Predicted effects of side-chain replacements in a minibinder against a Micromonospora HEAT repeat protein

The target is a HEAT repeat domain-containing protein from Micromonospora, and the sequence used may be a single domain of it. The site is largely helical, with leucine and tryptophan side chains among histidines and many charged, mostly acidic, residues. Every structure and effect described here is predicted, and none draws on a binding measurement.

Target sequence: MRRHDPQAKEDGFHLLLPHAADHIDELIAEFAHERHDHGLRCWLLELIGEARSPQALPVLTEQLHSGDESLRSGAAKGLEQLDIKQARQELWKARASGLID

Starting sequence of the 94-residue minibinder: DTPEDELEELEKEMDEIEKAFAEAKADDDDDDDDEDKIEDKLDEFFEELIELAKYVFKKADKKGGKGGDNKDNKLYSKLILLILNIFKLIDKLP

Here is the predicted structure of the unmutated complex.
Amino acid sequence: MRRHDPQAKEDGFHLLLPHAADHIDELIAEFAHERHDHGLRCWLLELIGEARSPQALPVLTEQLHSGDESLRSGAAKGLEQLDIKQARQELWKARASGLID
Amino acid sequence: DTPEDELEELEKEMDEIEKAFAEAKADDDDDDDDEDKIEDKLDEFFEELIELAKYVFKKADKKGGKGGDNKDNKLYSKLILLILNIFKLIDKLP
């Protein structure tokens, strides 16, 4: 099963993505509740970002300041995908301060 | 038809898998076969769950997403939680 983890998570990601924006509150809540499974946190954050919901701006902005590089990178990708003025401002601030590339 | 009935059956199946996982963890020092059996059950369960989710999401797309809002939202929420619970168990296997 461990060698199939990327495939199962990819299949789940593809399945949920078209509906993620309609359920963004639940996805954000699950991300906030999952404290221990780093891989699942990264997976959830990527799904949240690709949903392109303005409701994700606070969590994506918060994760730009994570001590974890993978979460910062996922947050930056999500803010780029959201592509609204406030998201671009947060990305600029983070790049100017050296938090992300 | 029966998406709600199928989901209820999958929820019961998930409870059984979680129980088997907890029992295997209590004894996992000595028996790799228990973990392999749990992985096989998770693989089979995930395939069933994905097929149900495809059916449910396809049906919701035809309705325009809003027509059965309260009932459809509960189905989506349960499917999301089941998928995440499977991933949590997969991540705990050695």
């Amino acid at each position: 099963m461990r060698r199939h983890d990327p495939q199962a998570k990819e299949d789940g990601f593809h399945l949920l993505l078209p509906h993620a924006a309609d359920h963004i509150d639940e996805l954000i809540a699950e991300f906030a509740h999952e404290r221990h499974d780093h891989g699942l946190r990264c997976w959830l954050l990527e799904l949240i970002g690709e949903a392109r919901s303005p409701q994700a701006l606070p969590v994506l902005t918060e994760q730009l300041h994570s001590g974890d590089e993978s979460l910062r990178s996922g947050a930056a990708k999500g803010l780029e995908q959201l592509d609204i003025k406030q998201a671009r401002q947060e990305l600029w601030k983070a790049r100017a301060s050296g938090l992300i590339d | 038809d029966t998406p709600e009935d199928e989901l209820e059956e999958l929820e019961k199946e998930m409870d059984e898998i979680e129980k088997a996982f907890a029992e295997a963890k209590a004894d996992d020092d000595d028996d790799d076969d228990d973990e392999d059996k749990i992985e096989d059950k998770l693989d089979e369960f995930f395939e069933e769950l994905i097929e149900l989710a495809k059916y449910v999401f396809k049906k919701a797309d035809k309705k325009g997403g809003k027509g059965g809002d309260n009932k459809d939202n509960k189905l989506y929420s349960k499917l999301i939680l089941l998928i995440l619970n499977i991933f949590k168990l997969i991540d705990k296997l050695p």

The starting binder meets the target with its second and third helices. Helix 2 runs past target Met1, Ala8, Asp11, Leu15 and His19. Helix 3 reaches from target His23 and Glu26, across the hydrophobic group of Leu40, Trp43 and Leu44, to Lys9 and Asp37. Each design is built from and compared with the current lead, initially this starting sequence, and all replacements are in the binder.

Replacing proline 94 with alanine leaves predicted affinity about the same. This terminal loop residue only grazes target Arg2, and alanine has no lasting contact. A close approach between binder Asp91 and the like-charged target Asp5 disappears, without evident benefit. The replacement is not kept.

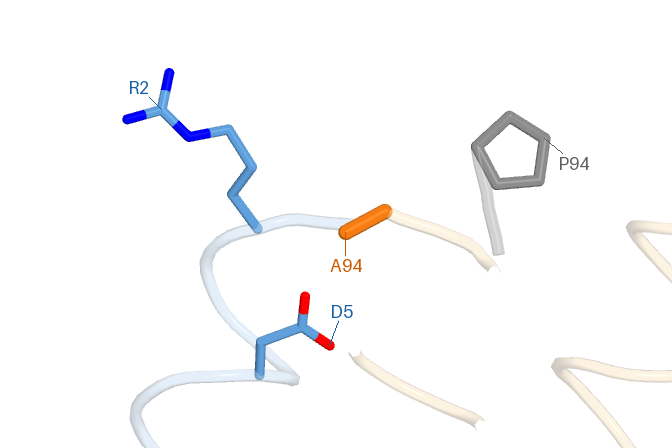
Proline 94 to alanine near target Arg2 and Asp5, with the old side chain in gray, the new one in orange and target residues in blue. Throughout, dashed lines are the polar contacts of just the one model drawn; a bond that most other predictions lack is treated as absent in the text.

Isoleucine 80 to lysine, together with leucine 93 to isoleucine, gives a large predicted loss. In the lead, Ile80 of helix 3 rests against target Leu16 and His23, while loop residue Leu93 just brushes target Arg2. The altered binder cannot be placed reliably, so its contacts are unknown. Burying a charge beside a leucine is a plausible cause, although the two replacements are not separated. Neither is retained.

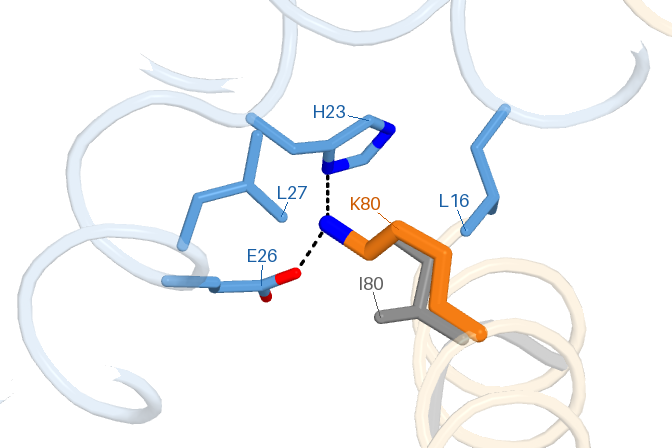
Isoleucine 80 to lysine, with target Leu16, His23, Glu26 and Leu27.

A design combining aspartate 43 to tryptophan, lysine 54 to tryptophan, aspartate 61 to tyrosine and proline 94 to tyrosine is expected to reduce affinity sharply. Binder Asp43, on helix 2, lies against target Met1, and the other three residues only skim target Leu15, His19 and Arg2, respectively. No dependable bound arrangement emerges. The added aromatic bulk may be hard to accommodate, but no single ring can be blamed, and the lead is unchanged.

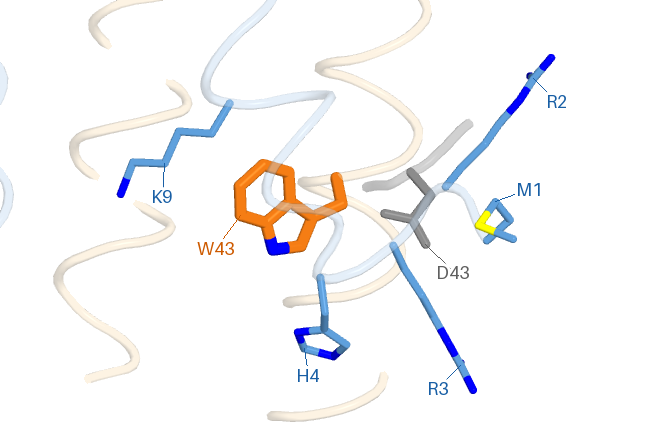
Aspartate 43 to tryptophan, with target Met1, Arg2, Arg3, His4 and Lys9.

With aspartate 43 to tyrosine and glutamate 47 to tyrosine, both on helix 2, the modelled interaction gets stronger. Position 43 gives up target Met1 to form a hydrogen bond with target Asp5 and pack against Ala8. Position 47, previously without a stable partner, now lies against target Asp11 and hydrogen bonds to it. Tyrosine probably suits this acidic stretch because it offers a hydroxyl donor and a broad ring in place of a negative charge. The individual contributions are unresolved, and the design carrying both becomes the current lead.

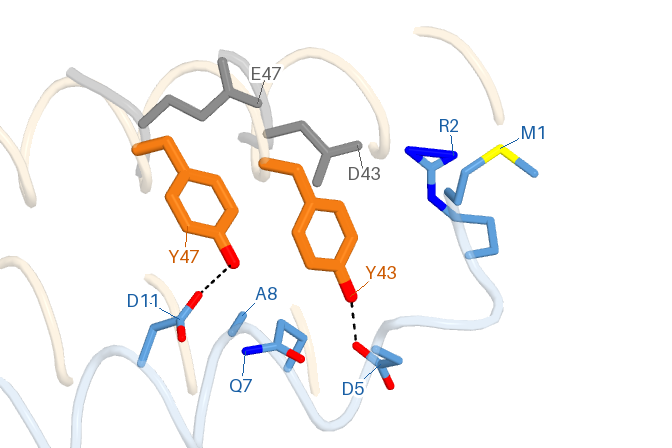
Aspartate 43 to tyrosine and glutamate 47 to tyrosine, with target residues including Met1, Asp5, Ala8 and Asp11.

Tyrosine 43 to lysine, phenylalanine 57 to glycine, tyrosine 76 to isoleucine and aspartate 91 to histidine together make the modelled interaction much weaker. Besides the contacts of Tyr43, this puts at risk the packing of binder Phe57 on target Leu15, Leu16 and His19. On helix 3, the lead's Tyr76 hydrogen bonds to the backbone of target Leu16, and its Asp91 forms a salt bridge with target Lys9. The new complex is too uncertain to interpret. Disturbing so much of the interface probably accounts for the loss, and glycine may also loosen helix 2. All four are discarded.

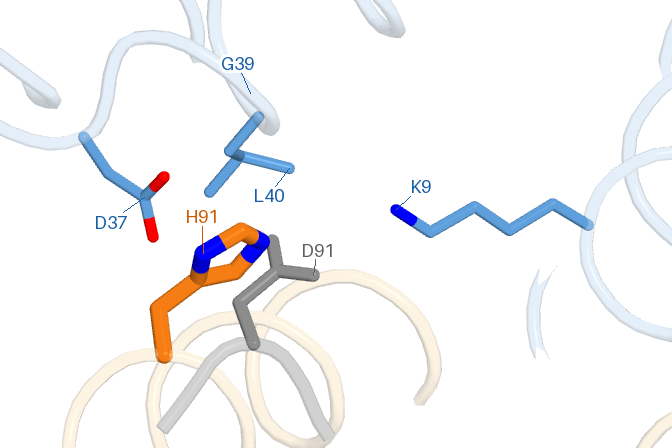
Aspartate 91 to histidine, with target Lys9, Asp37, Gly39 and Leu40.

Combining tyrosine 76 to alanine, isoleucine 80 to lysine, phenylalanine 87 to tyrosine and isoleucine 90 to valine brings a large predicted loss. All four lie on helix 3. In the lead, Tyr76 covers target His19 and His23, Ile80 meets target Leu27, Phe87 sits among target Ala8, Lys9, Leu40 and Trp43, and Ile90 lightly touches target Asp5. No trustworthy placement is available for the variant. Lysine 80 appears in both this and an earlier steep predicted loss, which casts suspicion on it without isolating it. The lead stands.

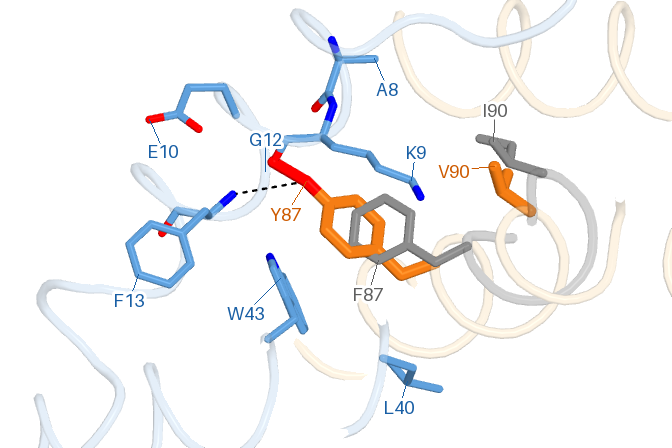
Phenylalanine 87 to tyrosine and isoleucine 90 to valine, with target residues including Ala8, Lys9, Leu40 and Trp43.

The replacements glutamate 39 to aspartate, aspartate 40 to tyrosine, phenylalanine 57 to aspartate and leucine 84 to phenylalanine are jointly expected to reduce affinity. On helix 2, the shorter Asp39 loses a salt bridge to target Arg2, and position 40 has no steady contact in either form. Binder Asp57 hydrogen bonds to target His19 but no longer covers Leu15 and Leu16. On helix 3, Phe84 keeps target Glu30, Trp43 and Leu44 while exchanging Leu40 for Leu27. The lost hydrophobic cover and salt bridge are likely contributors, and the set is not adopted.

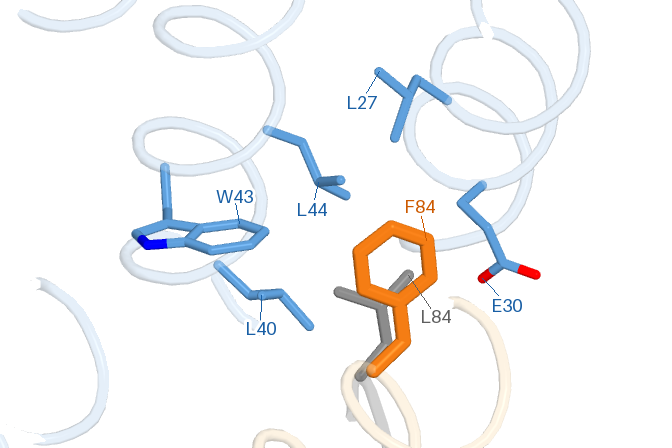
Leucine 84 to phenylalanine, with target Leu27, Glu30, Leu40, Trp43 and Leu44.

Tyrosine 76 to methionine, made alone, yields a predicted gain. Methionine still packs against target His19 and His23 but lacks the hydrogen bond to the backbone of target Leu16, so that bond appears dispensable. Elsewhere, binder Lys88 switches its salt bridge from target Glu34 to Glu30, and binder Ala53 loses contact with target Leu15. The flexible side chain may let helix 3 settle more comfortably, though the contacts do not establish this. This design becomes the current lead.

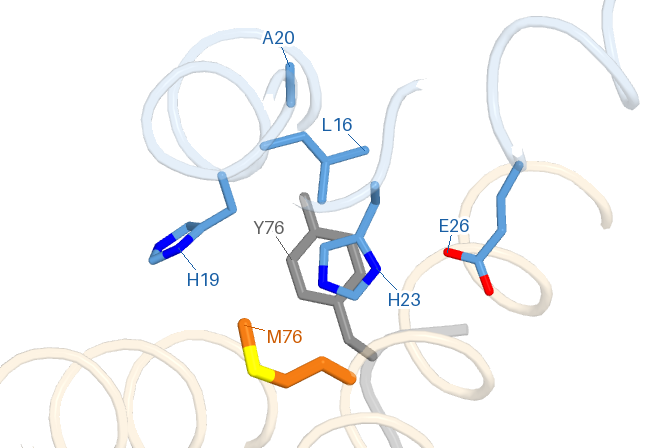
Tyrosine 76 to methionine, with target Leu16, His19, Ala20, His23 and Glu26.

Isoleucine 50 to leucine makes little difference to the modelled interaction. This helix 2 position goes from a glancing contact with target Leu15 to packing against it, and binder Lys54 also reaches that leucine. The extra packing seems to add little, and the lead keeps isoleucine.

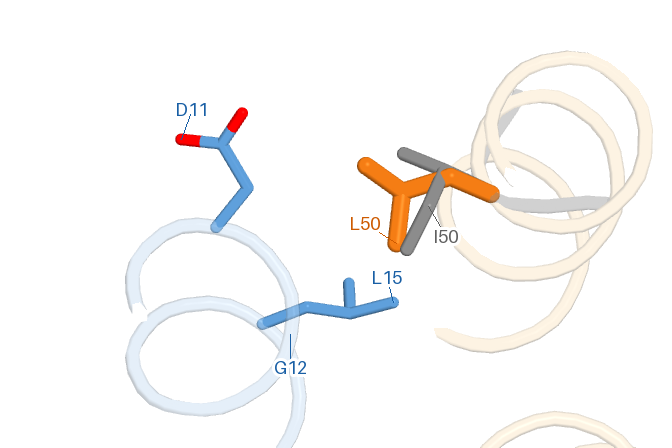
Isoleucine 50 to leucine, with target Asp11, Gly12 and Leu15.

Leucine 84 to isoleucine is expected to leave affinity essentially unchanged. Isoleucine retains target Glu30 and Leu44 but loses Trp43, while binder Ile50 gains contact with target Leu15. The hydrophobic patch apparently accepts either aliphatic shape. Leu84 stays in the lead.

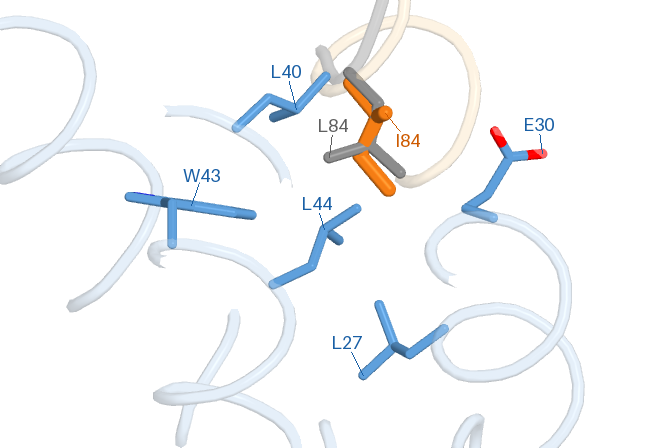
Leucine 84 to isoleucine, with target Leu27, Glu30, Leu40, Trp43 and Leu44.

A design with asparagine 70 to proline, asparagine 73 to tyrosine, lysine 88 to arginine and leucine 93 to phenylalanine is expected to enhance affinity. On helix 3, Tyr73 packs against target His23, which asparagine scarcely reaches in the lead. Binder Arg88 keeps the contact with target Leu40 and bridges both Glu30 and Glu34, where lysine engages only Glu30. Its broad guanidinium group plausibly suits these neighbouring carboxylates. Positions 70 and 93 have no persistent target contact before or after. Elsewhere, binder Ile90 gains packing on target Asp5, binder Asp91 moves close to that same acid, and binder Leu81 leaves target Glu30. Tyr73 and Arg88 offer the most direct explanation, but neither is tested alone, and all four replacements enter the current lead.

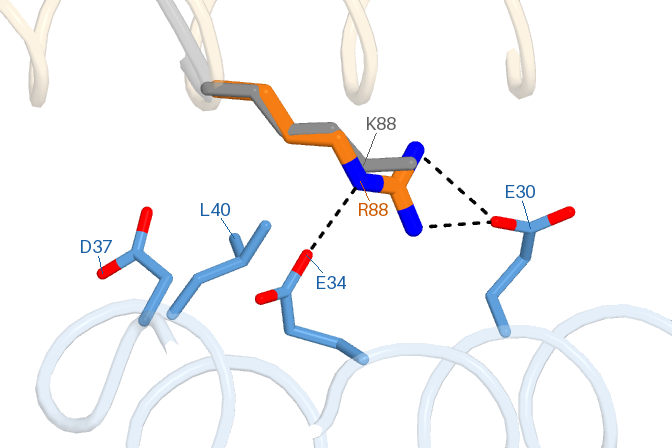
Lysine 88 to arginine, with target Glu30, Glu34, Asp37 and Leu40.

When phenylalanine 87 changes to valine, the modelled interaction gets far weaker. Valine still touches target Lys9, Leu40 and Trp43 but no longer reaches Ala8. Binder Tyr43 also loses target His4, and binder Ile90 shifts from target Asp5 to Lys9. New contacts from binder Ile50 and Ile83 to target Leu15 and Leu16, respectively, do not compensate. This isolated replacement suggests that the ring fills a space that valine, despite having similar neighbours, is too small to occupy. Phenylalanine is retained.

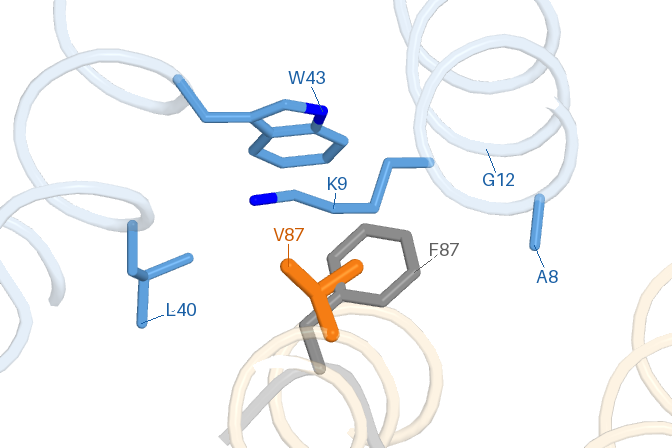
Phenylalanine 87 to valine, with target Ala8, Lys9, Gly12, Leu40 and Trp43.

Pairing isoleucine 50 to leucine with proline 94 to glutamine produces no clear predicted gain or loss. Binder Leu50 and Lys54 again pack against target Leu15, and Gln94 meets target His4, where the lead's proline has no stable partner. These added contacts appear to matter little, and the pair is not carried forward.

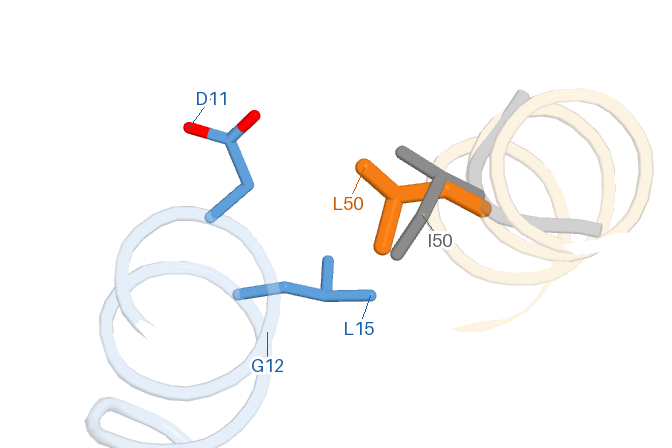
Isoleucine 50 to leucine, shown beside target Asp11, Gly12 and Leu15.

After serine 77 to arginine, predicted affinity stays roughly level. On helix 3, serine hydrogen bonds to target His23 and Glu26, whereas arginine lies along Glu26 and forms a salt bridge with it. The new charge pair may simply offset the lost hydrogen bonds. The lead keeps serine.

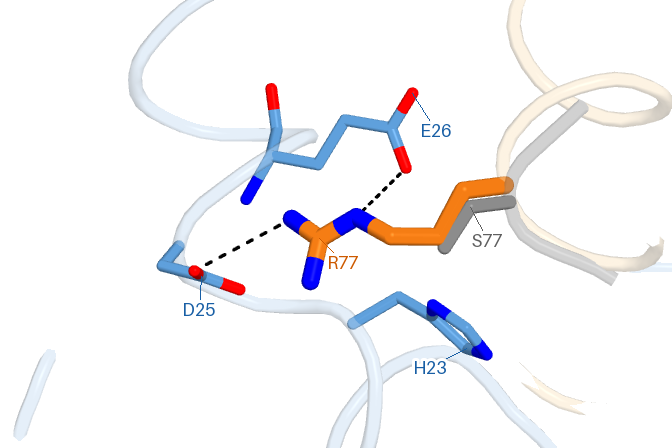
Serine 77 to arginine, with target His23, Asp25 and Glu26.

Lysine 78 to arginine, with proline 94 to glutamine, leaves the modelled interaction about as strong as before. Position 78 on helix 3 has no sustained target contact with either side chain. Binder Gln94 here hydrogen bonds to target Asp5, but a bond from a potentially mobile chain end may be worth little. Neither replacement is kept.

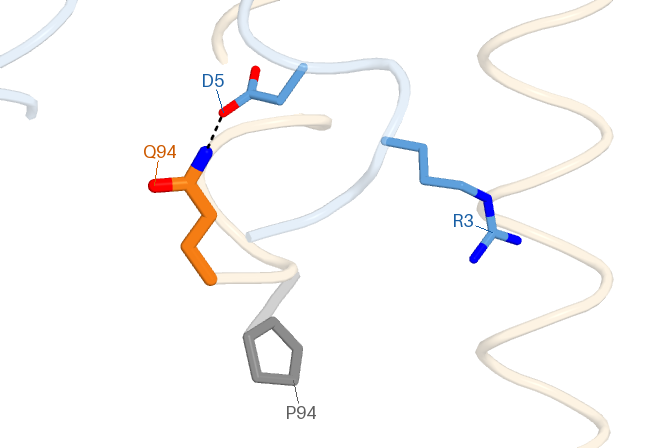
Proline 94 to glutamine, with target Arg3 and Asp5.

Isoleucine 50 to leucine and leucine 84 to isoleucine, made together, have no appreciable effect on expected affinity. Binder Leu50 packs against target Leu15, and Ile84 trades target Trp43 for Leu40 while keeping Glu30 and Leu44. Binder Leu81 and Ile83 gain contact with target Glu30 and Leu16, respectively, but binder Phe87 loses target Leu40. The packing seems merely redistributed, and the lead is unchanged.

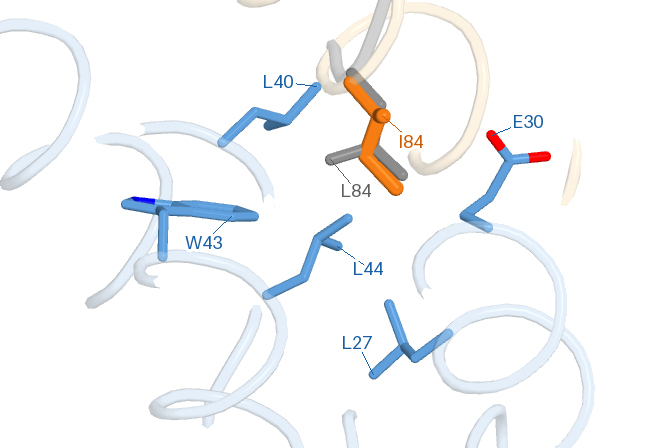
Leucine 84 to isoleucine, shown among target Leu27, Glu30, Leu40, Trp43 and Leu44.

The best design overall differs from the start by Tyr43, Tyr47, Pro70, Tyr73, Met76, Arg88 and Phe93. Its predicted gain over the starting binder is large, and its interface is modelled with confidence.

Final sequence: DTPEDELEELEKEMDEIEKAFAEAKADDDDDDDDEDKIEDKLYEFFYELIELAKYVFKKADKKGGKGGDPKDYKLMSKLILLILNIFRLIDKFP

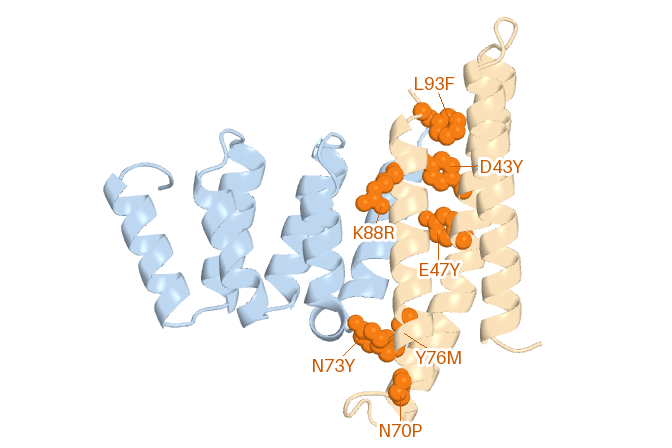
The whole final complex, with the target in pale blue, the binder in pale orange and the side chains that differ from the start as orange spheres.

The predictions favor a binder with a hydrophobic centre and polar partners for the target's acids. The clearest requirement is at binder position 87, where phenylalanine spans target Ala8, Lys9, Leu40 and Trp43. Beside it, position 84 accepts leucine or isoleucine, and position 76 favors methionine over tyrosine against target His19 and His23. Binder Phe57 and Ile80 cover the region around target Leu16, although the case for keeping them hydrophobic rests on combined replacements. Combined replacements likewise favor tyrosines at 43 and 47 facing target Asp5 and Asp11, tyrosine at 73 against target His23, and arginine at 88 between target Glu30 and Glu34. Either serine or arginine at 77 can partner target Glu26, and binder Glu39 and Asp91 form salt bridges with target Arg3 and Lys9, respectively.

The predictions argue against shrinking position 87 to valine and, less certainly, against lysine at 80, glycine or aspartate at 57, and adding large aromatics at 43, 54, 61 and 94 all at once. Extra contacts from positions 50 and 94 bring no evident predicted benefit.